The target is an archaeal polymerase nucleotidyl transferase domain-containing protein.

Target sequence: MGSPTDGLVRRLQRFRRKVAGRYKIERMILFGSYARGRTHRFSDVDLIVVSPRFRRKNISARASPLYLEWDLELPVDFLCYTPEEFEALSKRPSLVREALGEGITIPV

Starting nanobody, numbered sequentially along the chain: QLQLVESGGGLVQAGGSLRLSCTASGSTYNMGWFRQGPGKEREFVAVIDATGGLTYYVDSVKGRFTISRDNAKNTLYLQMNSLKSEDTAVYYCAAVDADDPINVYWGKGTRVTVSS

The two are predicted to dock like this:
């Protein structure tokens, strides 16, 4: 019943709810191999996370709190953007534009 | 504010073992280890939840490193076995601020050098 991606989306929704109050998450988008349904046992969960709380923080400072809360026991890669960065990247060739086309938005 | 103090780093030959410790000045929720190699950004290594029941590791250390905690001593551990030169880094203890989760408390780090 349901694809492996459907199960993953439900688990990611729980994760989003777990961290949402702490980060004021505006968007969480699953992209890459899991979003395309082309997974193998070593596939990463590729996640875009958008939050105004990332302003004035470097890449590691943005992702570190998310890694500290990660509980799905799967390889994960967080791409963390401010809303302004996300909007700018959406307007040109980028992983963000690819994710908007092929990704799965993770609901609250 | 919460203070985190790491210890246990040093020089070790490839294939060797080290155990890192991090003592917190108070109670913590999730805690983890990060590391920063020469010329690299700080990267995630391992995390353990407040109970000690759930752990997660970056793939490159899985099977070689074990994270654990002793809540009675407010202490986090990292047992590092089968060390490789790629594990050379400053290792940082981290904990999530319970009042504002975007804030992470960091220790000052402990240096691990793995020689071949």
């Amino acid at each position: 019943m349901g694809s492996p991606t459907d199960g993953l989306v439900r688990r990611l929704q729980r994760f989003r709810r777990k961290v949402a109050g702490r980060y004021k998450i505006e968007r969480m988008i699953l992209f890459g191999s899991y979003a395309r349904g082309r997974t193998h046992r070593f596939s990463d969960v590729d996640l875009i996370v958008v939050s105004p709380r990332f302003r004035r923080k470097n890449i590691s400072a943005r992702a570190s709190p998310l890694y500290l809360e990660w509980d799905l026991e799967l390889p994960v890669d967080f791409l963390c953007y401010t809303p302004e960065e996300f909007e700018a990247l959406s307007k040109r060739p980028s992983l963000v534009r690819e994710a908007l086309g092929e990704g799965i938005t993770i609901p609250v | 504010q919460l203070q985190l103090v790491e210890s246990g780093g040093g020089l070790v030959q490839a294939g060797g073992s080290l155990r890192l410790s991090c003592t917190a000045s108070g109670s913590t929720y999730n805690m983890g280890w990060f590391r920063q190699g020469p010329g690299k950004e700080r990267e995630f290594v391992a995390v353990i939840d407040a109970t000690g029941g759930l752990t997660y590791y970056v793939d490159s250390v899985k099977g070689r490193f074990t994270i654990s905690r002793d809540n009675a001593k407010n202490t986090l551990y990292l047992q590092m076995n089968s060390l490789k030169s790629e594990d050379t880094a400053v290792y940082y203890c981290a904990a999530v601020d319970a009042d504002d989760p975007i804030n992470v408390y960091w220790g000052k780090g402990t240096r691990v050098t793995v020689s071949s």

All structures and binding changes described here are computational predictions, not laboratory observations.

## Candidate 1: N30V

What happens when the binder's N30 becomes valine?

Prediction: Computed binding goes down sharply. In the parent, the best design so far, N30 hydrogen-bonds to the backbone of target L68. Valine's side chain cannot make that bond, which may be why the model finds no reliable pose.

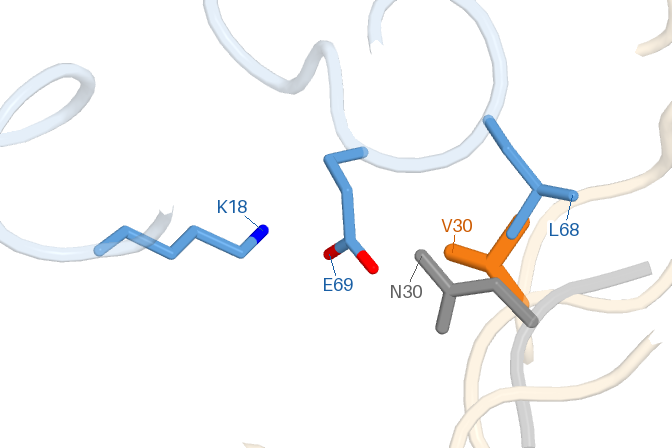
N30V near target K18, L68 and E69, with the old side chain gray, the new one orange and target residues blue. Here and below, any dashes link polar atoms that lie close in one sampled model; a bond that most other predictions lack is treated as absent in the text.

## Candidate 2: I102L

Does it matter if the binder's I102 becomes its isomer, leucine?

Prediction: The mutation is predicted to be tolerated. Isoleucine rests against target Y23 and R53, while leucine only grazes G21, R22 and R53. The looser contact has no apparent cost or benefit, and the parent stays.

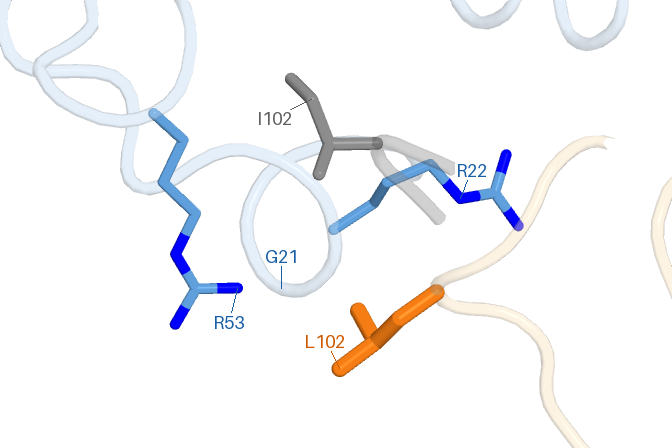
I102L by target G21, R22 and R53, with the old binder overlaid on the new pose.

## Candidate 3: A94K

How does lysine fare in place of the binder's A94?

Prediction: This is a large predicted loss. Alanine only brushes target L68, and the lysine variant cannot be placed with confidence. There is probably too little room for a long, charged side chain.

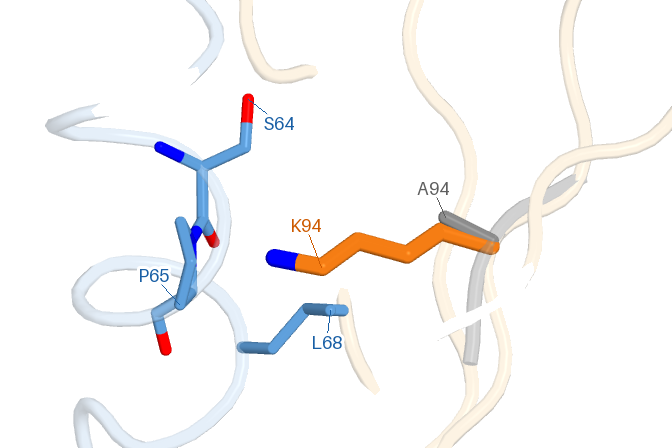
A94K overlaid on the parent's pose, near target S64, P65 and L68.

## Candidate 4: D100N

What if asparagine replaces the binder's D100, keeping its shape but removing its charge?

Prediction: The candidate is expected to be a much weaker binder. D100 makes only marginal contact with target R53, yet the variant has no dependable pose. Attraction between the opposite charges may matter more than that light contact suggests.

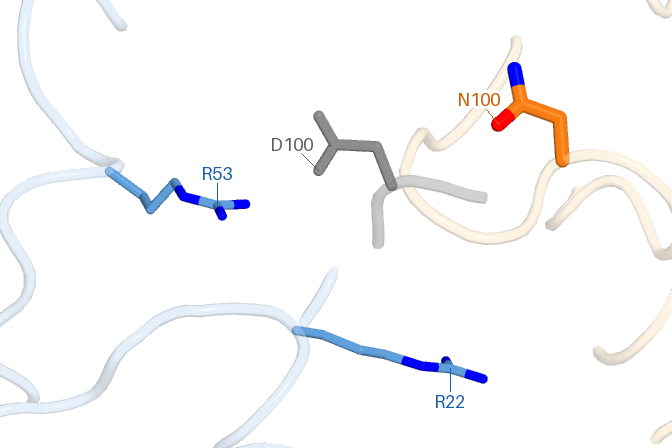
D100N overlaid on the parent's pose, beside target R22 and R53.

## Candidate 5: I102V

What does trimming the binder's I102 to valine do?

Prediction: Computed binding is essentially unchanged. Valine, branched like isoleucine, keeps the contacts with target Y23 and R53, and binder V104 adds one with target S64. The extra carbon seems dispensable, but the mutation is not carried forward.

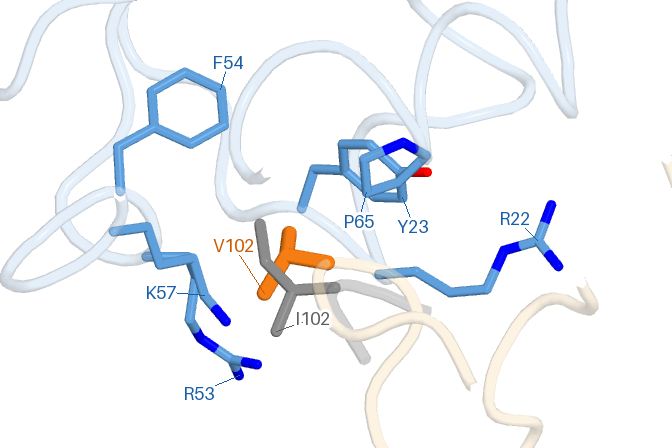
I102V among target R22, Y23, R53, F54, K57 and P65.

## Candidate 6: G32L

How does the binder respond when its G32 becomes leucine?

Prediction: The change is predicted to be severely damaging. Glycine lies just within reach of target L68, and with leucine no convincing complex emerges. The added side chain may take up space that L68 needs.

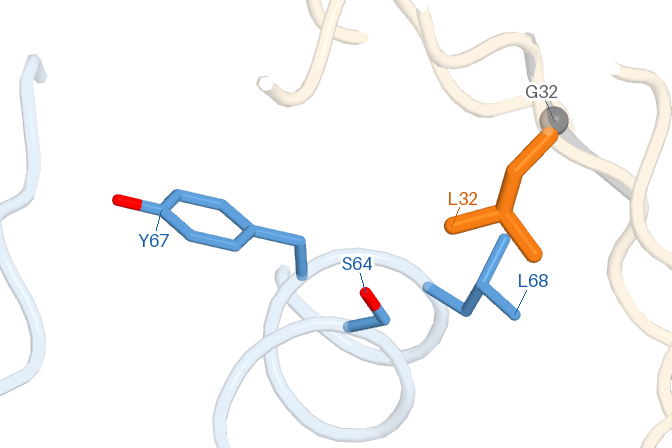
G32L overlaid on the parent's pose, with target S64, Y67 and L68.

## Candidate 7: V47I

What comes of enlarging the binder's V47 to isoleucine?

Prediction: Computed binding goes down. Valine sits against target L68, whereas the isoleucine variant's placement is uncertain. The contacts do not explain why one more carbon matters.

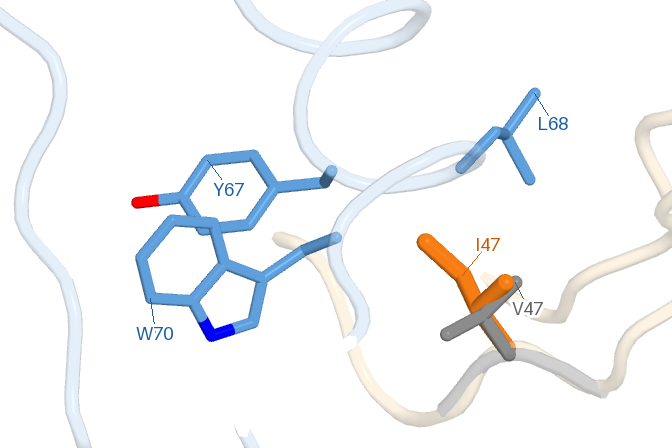
V47I overlaid on the parent's pose, near target Y67, L68 and W70.

## Candidate 8: I102D

What if the binder's hydrophobic I102 becomes a charged aspartate?

Prediction: There is no clear predicted gain or loss. Packing against target Y23 and R53 disappears, while binder D102 and P101 each form a backbone hydrogen bond with target R22. These changes may offset each other, and the starting design remains the parent.

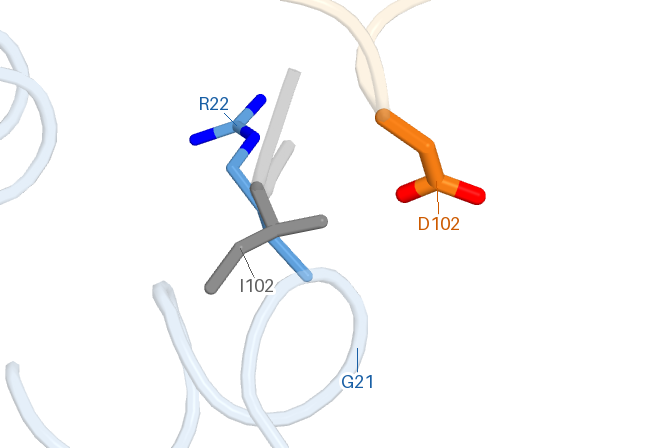
I102D by target G21 and R22, with the old binder overlaid on the new pose.

## Candidate 9: Y56N

How does a small asparagine compare with the binder's aromatic Y56?

Prediction: The mutation is predicted to be advantageous. Tyrosine lies against target W70 and V76. Asparagine keeps the W70 contact, meets E73 and hydrogen-bonds to the backbone of L74, while binder V104 gains contact with target S64. A smaller residue may fit this target loop better. Y56N is carried forward.

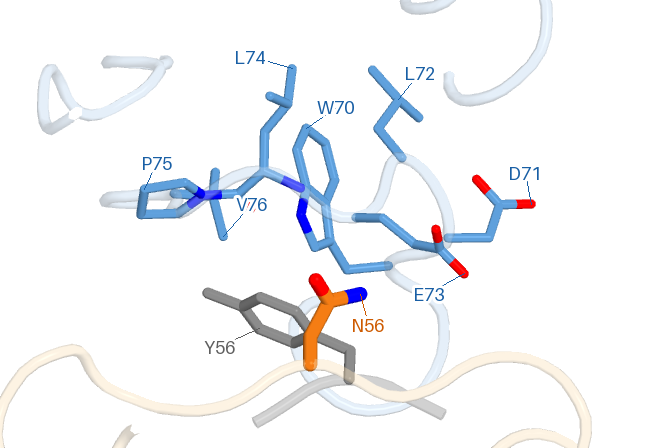
Y56N alongside the target stretch from W70 to V76.

## Candidate 10: V47K

On this new parent, what does lysine do in place of the binder's V47?

Prediction: Computed binding goes up. Lysine preserves the packing against target L68 and adds hydrogen bonds to the backbones of L68 and W70. Its flexible carbon chain plausibly stands in for valine while its amine reaches carbonyl oxygens, something isoleucine could not offer. Binder N56 also gains a hydrogen bond to the backbone of target L72 and loses its packing with E73. V47K joins the parent.

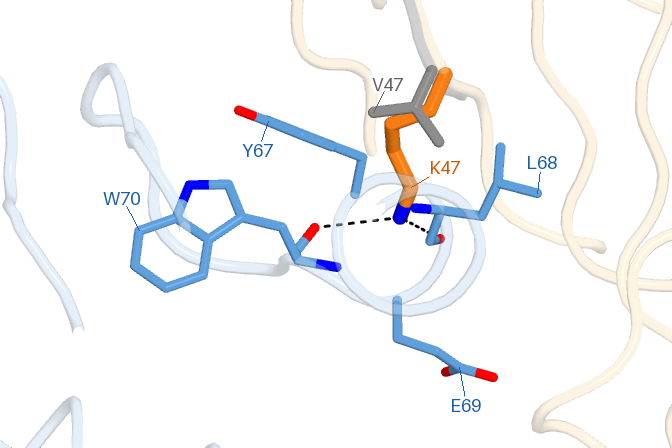
V47K beside target Y67, L68, E69 and W70.

## Candidate 11: V104Y

What follows when the binder's V104 becomes tyrosine?

Prediction: A much weaker binder is expected. Valine nestles against S64, P65 and L68 on a target helix. Tyrosine keeps the last two contacts and hydrogen-bonds to target Y23, but binder I102 loses its packing with target R53. The bulky ring may disturb the surrounding fit more than a new bond can repay.

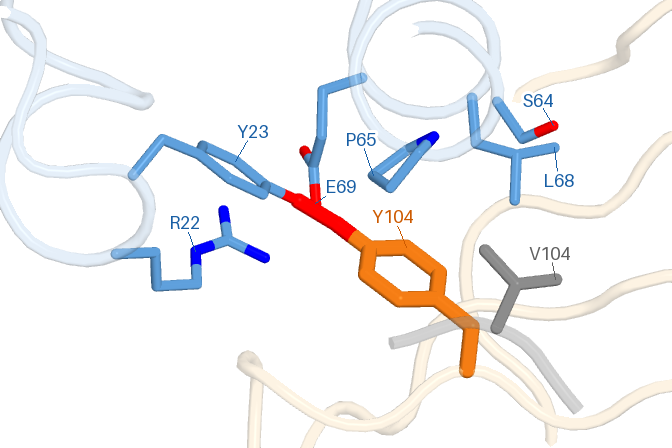
V104Y among target R22, Y23, S64, P65, L68 and E69.

## Candidate 12: N56D

Does it make a difference if the binder's N56 becomes aspartate?

Prediction: The result is a predicted loss. The hydrogen bond to the backbone of target L72 is gone, and aspartate only skims W70 and L74. Its side chain cannot donate a hydrogen bond, and its charge is probably unwelcome near target D71 and E73.

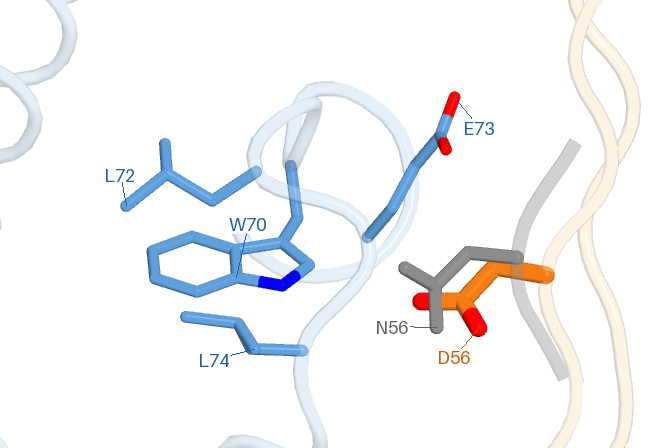
N56D near target W70, L72, E73 and L74.

## Candidate 13: V96R

What is the effect of arginine in place of the binder's V96?

Prediction: Computed binding holds about level. Packing against target L68 gives way to a salt bridge with E69. Elsewhere, binder F34 gains contact with target Y67, and binder D59 is no longer close to the like-charged target D44. The gains may simply balance the lost packing, and the parent keeps valine.

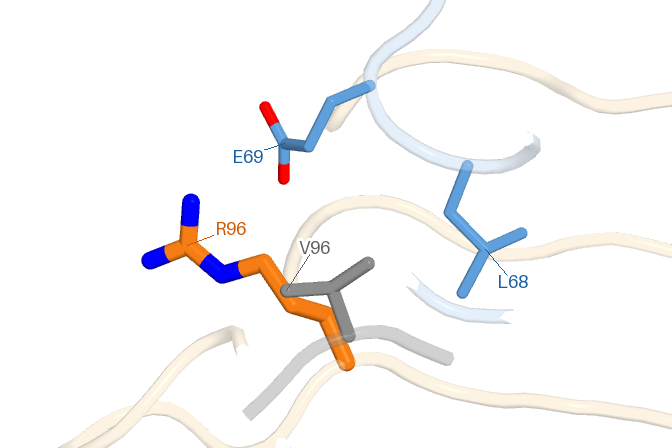
V96R next to target L68 and E69.

## Candidate 14: N56I

What if the binder's polar N56 becomes isoleucine?

Prediction: This candidate is expected to be a stronger binder. It gives up the hydrogen bond to the backbone of target L72 and settles against W70, D71 and E73, while binder F34 picks up target Y67. Close packing by a compact side chain appears to be worth more here than the bond. The parent now carries K47 and I56.

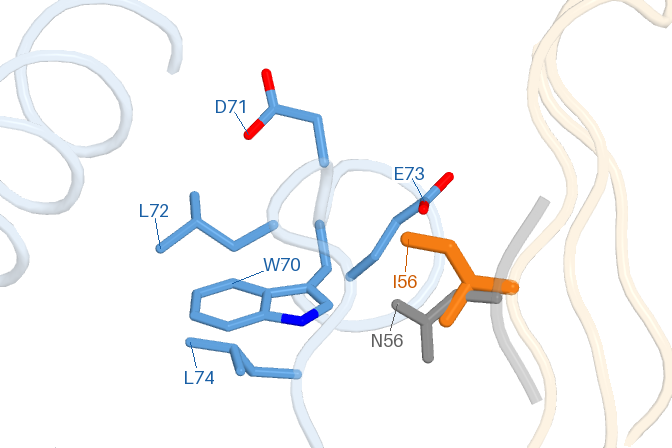
N56I alongside target W70, D71, L72, E73 and L74.

## Candidate 15: G32F

How does phenylalanine fare in place of the binder's G32?

Prediction: Computed binding falls steeply. Glycine's faint contact with target L68 gives way to a complex too uncertain to interpret. As with leucine, the likely problem is bulk where the target helix approaches the binder.

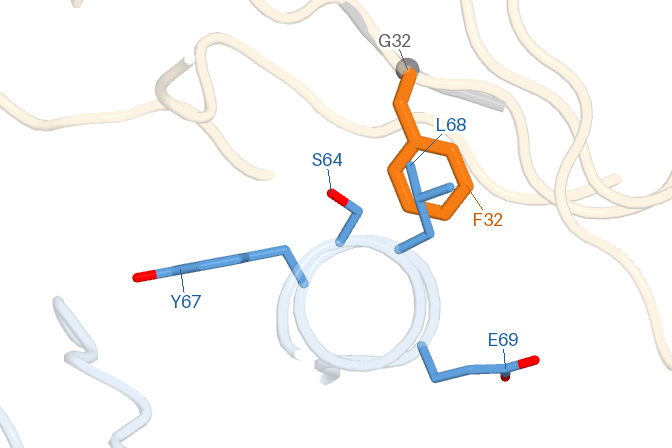
G32F overlaid on the parent's pose, with target S64, Y67, L68 and E69.

## Candidate 16: I102Y

What does swapping the binder's I102 for tyrosine bring?

Prediction: The swap is predicted to be damaging. In this parent, isoleucine contacts target Y23, R53 and F54. Tyrosine lies against R22, Y23 and R53 and hydrogen-bonds to the backbones of the first two, but leaves F54. Binder N103 also loses its hydrogen bond to target K57, and binder V104 its contact with target S64. Together, these losses seem to outweigh the new bonds.

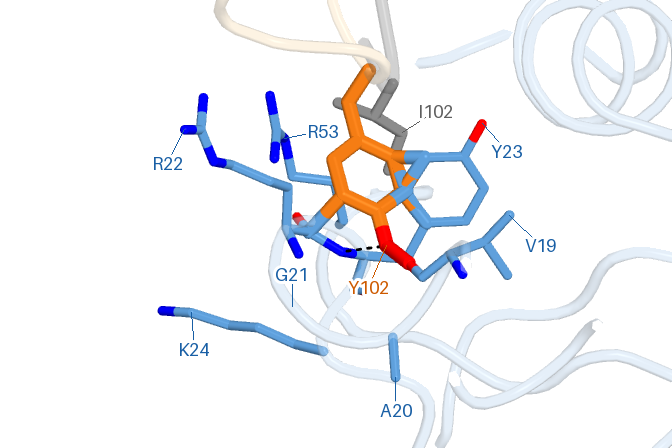
I102Y near target R53 and the stretch from V19 to K24.

## Candidate 17: I102D

How does aspartate at binder position 102 behave now that K47 and I56 are present?

Prediction: This time it brings a predicted loss. Aspartate gives up target Y23 and F54, keeps R53 and forms a salt bridge with it, and makes a backbone hydrogen bond with K57. Binder Y29 also gains a hydrogen bond to target E69. However, binder D100 loses its own salt bridge to R53, and binder N103 its bond to K57. D102 seems to take over its neighbors' partners, which may explain why a mutation tolerated in the starting design is costly here.

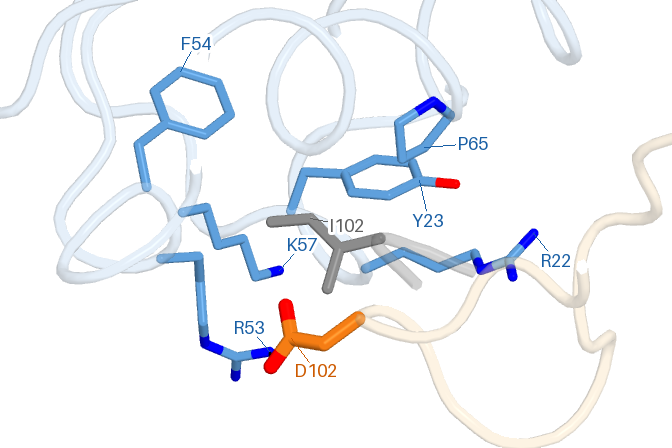
I102D among target R22, Y23, R53, F54, K57 and P65.

## What this target wants

The best design is candidate 14, which differs from the start by V47K/Y56I. It is expected to be a much stronger binder, and its interface is modelled with confidence.

Final sequence: QLQLVESGGGLVQAGGSLRLSCTASGSTYNMGWFRQGPGKEREFVAKIDATGGLTIYVDSVKGRFTISRDNAKNTLYLQMNSLKSEDTAVYYCAAVDADDPINVYWGKGTRVTVSS

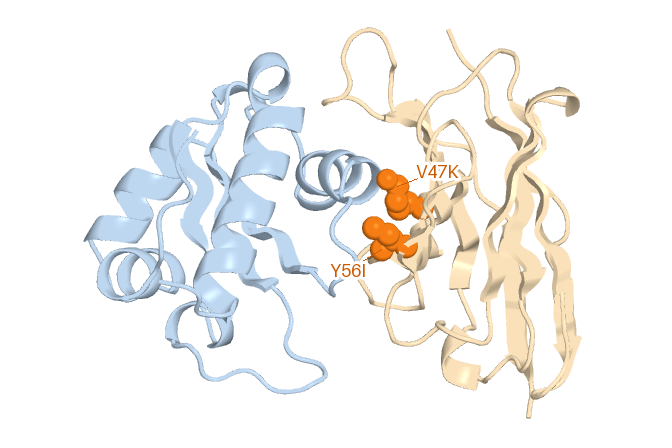
The final complex, with the target pale blue, the binder pale orange and the V47K/Y56I side chains as orange spheres.

The predictions favor a hydrophobic surface around the target helix bearing S64, P65, Y67 and L68, supplied by binder F34, F44, V96, V104 and W106. They also favor hydrogen-bond donors that reach the target backbone: binder N30 to L68, and binder K47 to L68 and W70. Against the target's W70 to E73 loop, isoleucine is the best residue tried at binder position 56.

Around target R53, the preferred arrangement is an acidic binder D100 for the salt bridge, beside an aliphatic I102 that also meets target Y23 and F54. Binder P101 and N103 add hydrogen bonds to target Y23 and K57, respectively.

On the binder, the predictions argue against bulk at 32, lysine at 94, tyrosine at 102 or 104, isoleucine at 47 and aspartate at 56, as well as aspartate at 102 once K47 and I56 are in place. A new hydrogen bond or salt bridge does not guarantee a predicted gain, so weigh it against the contacts it displaces.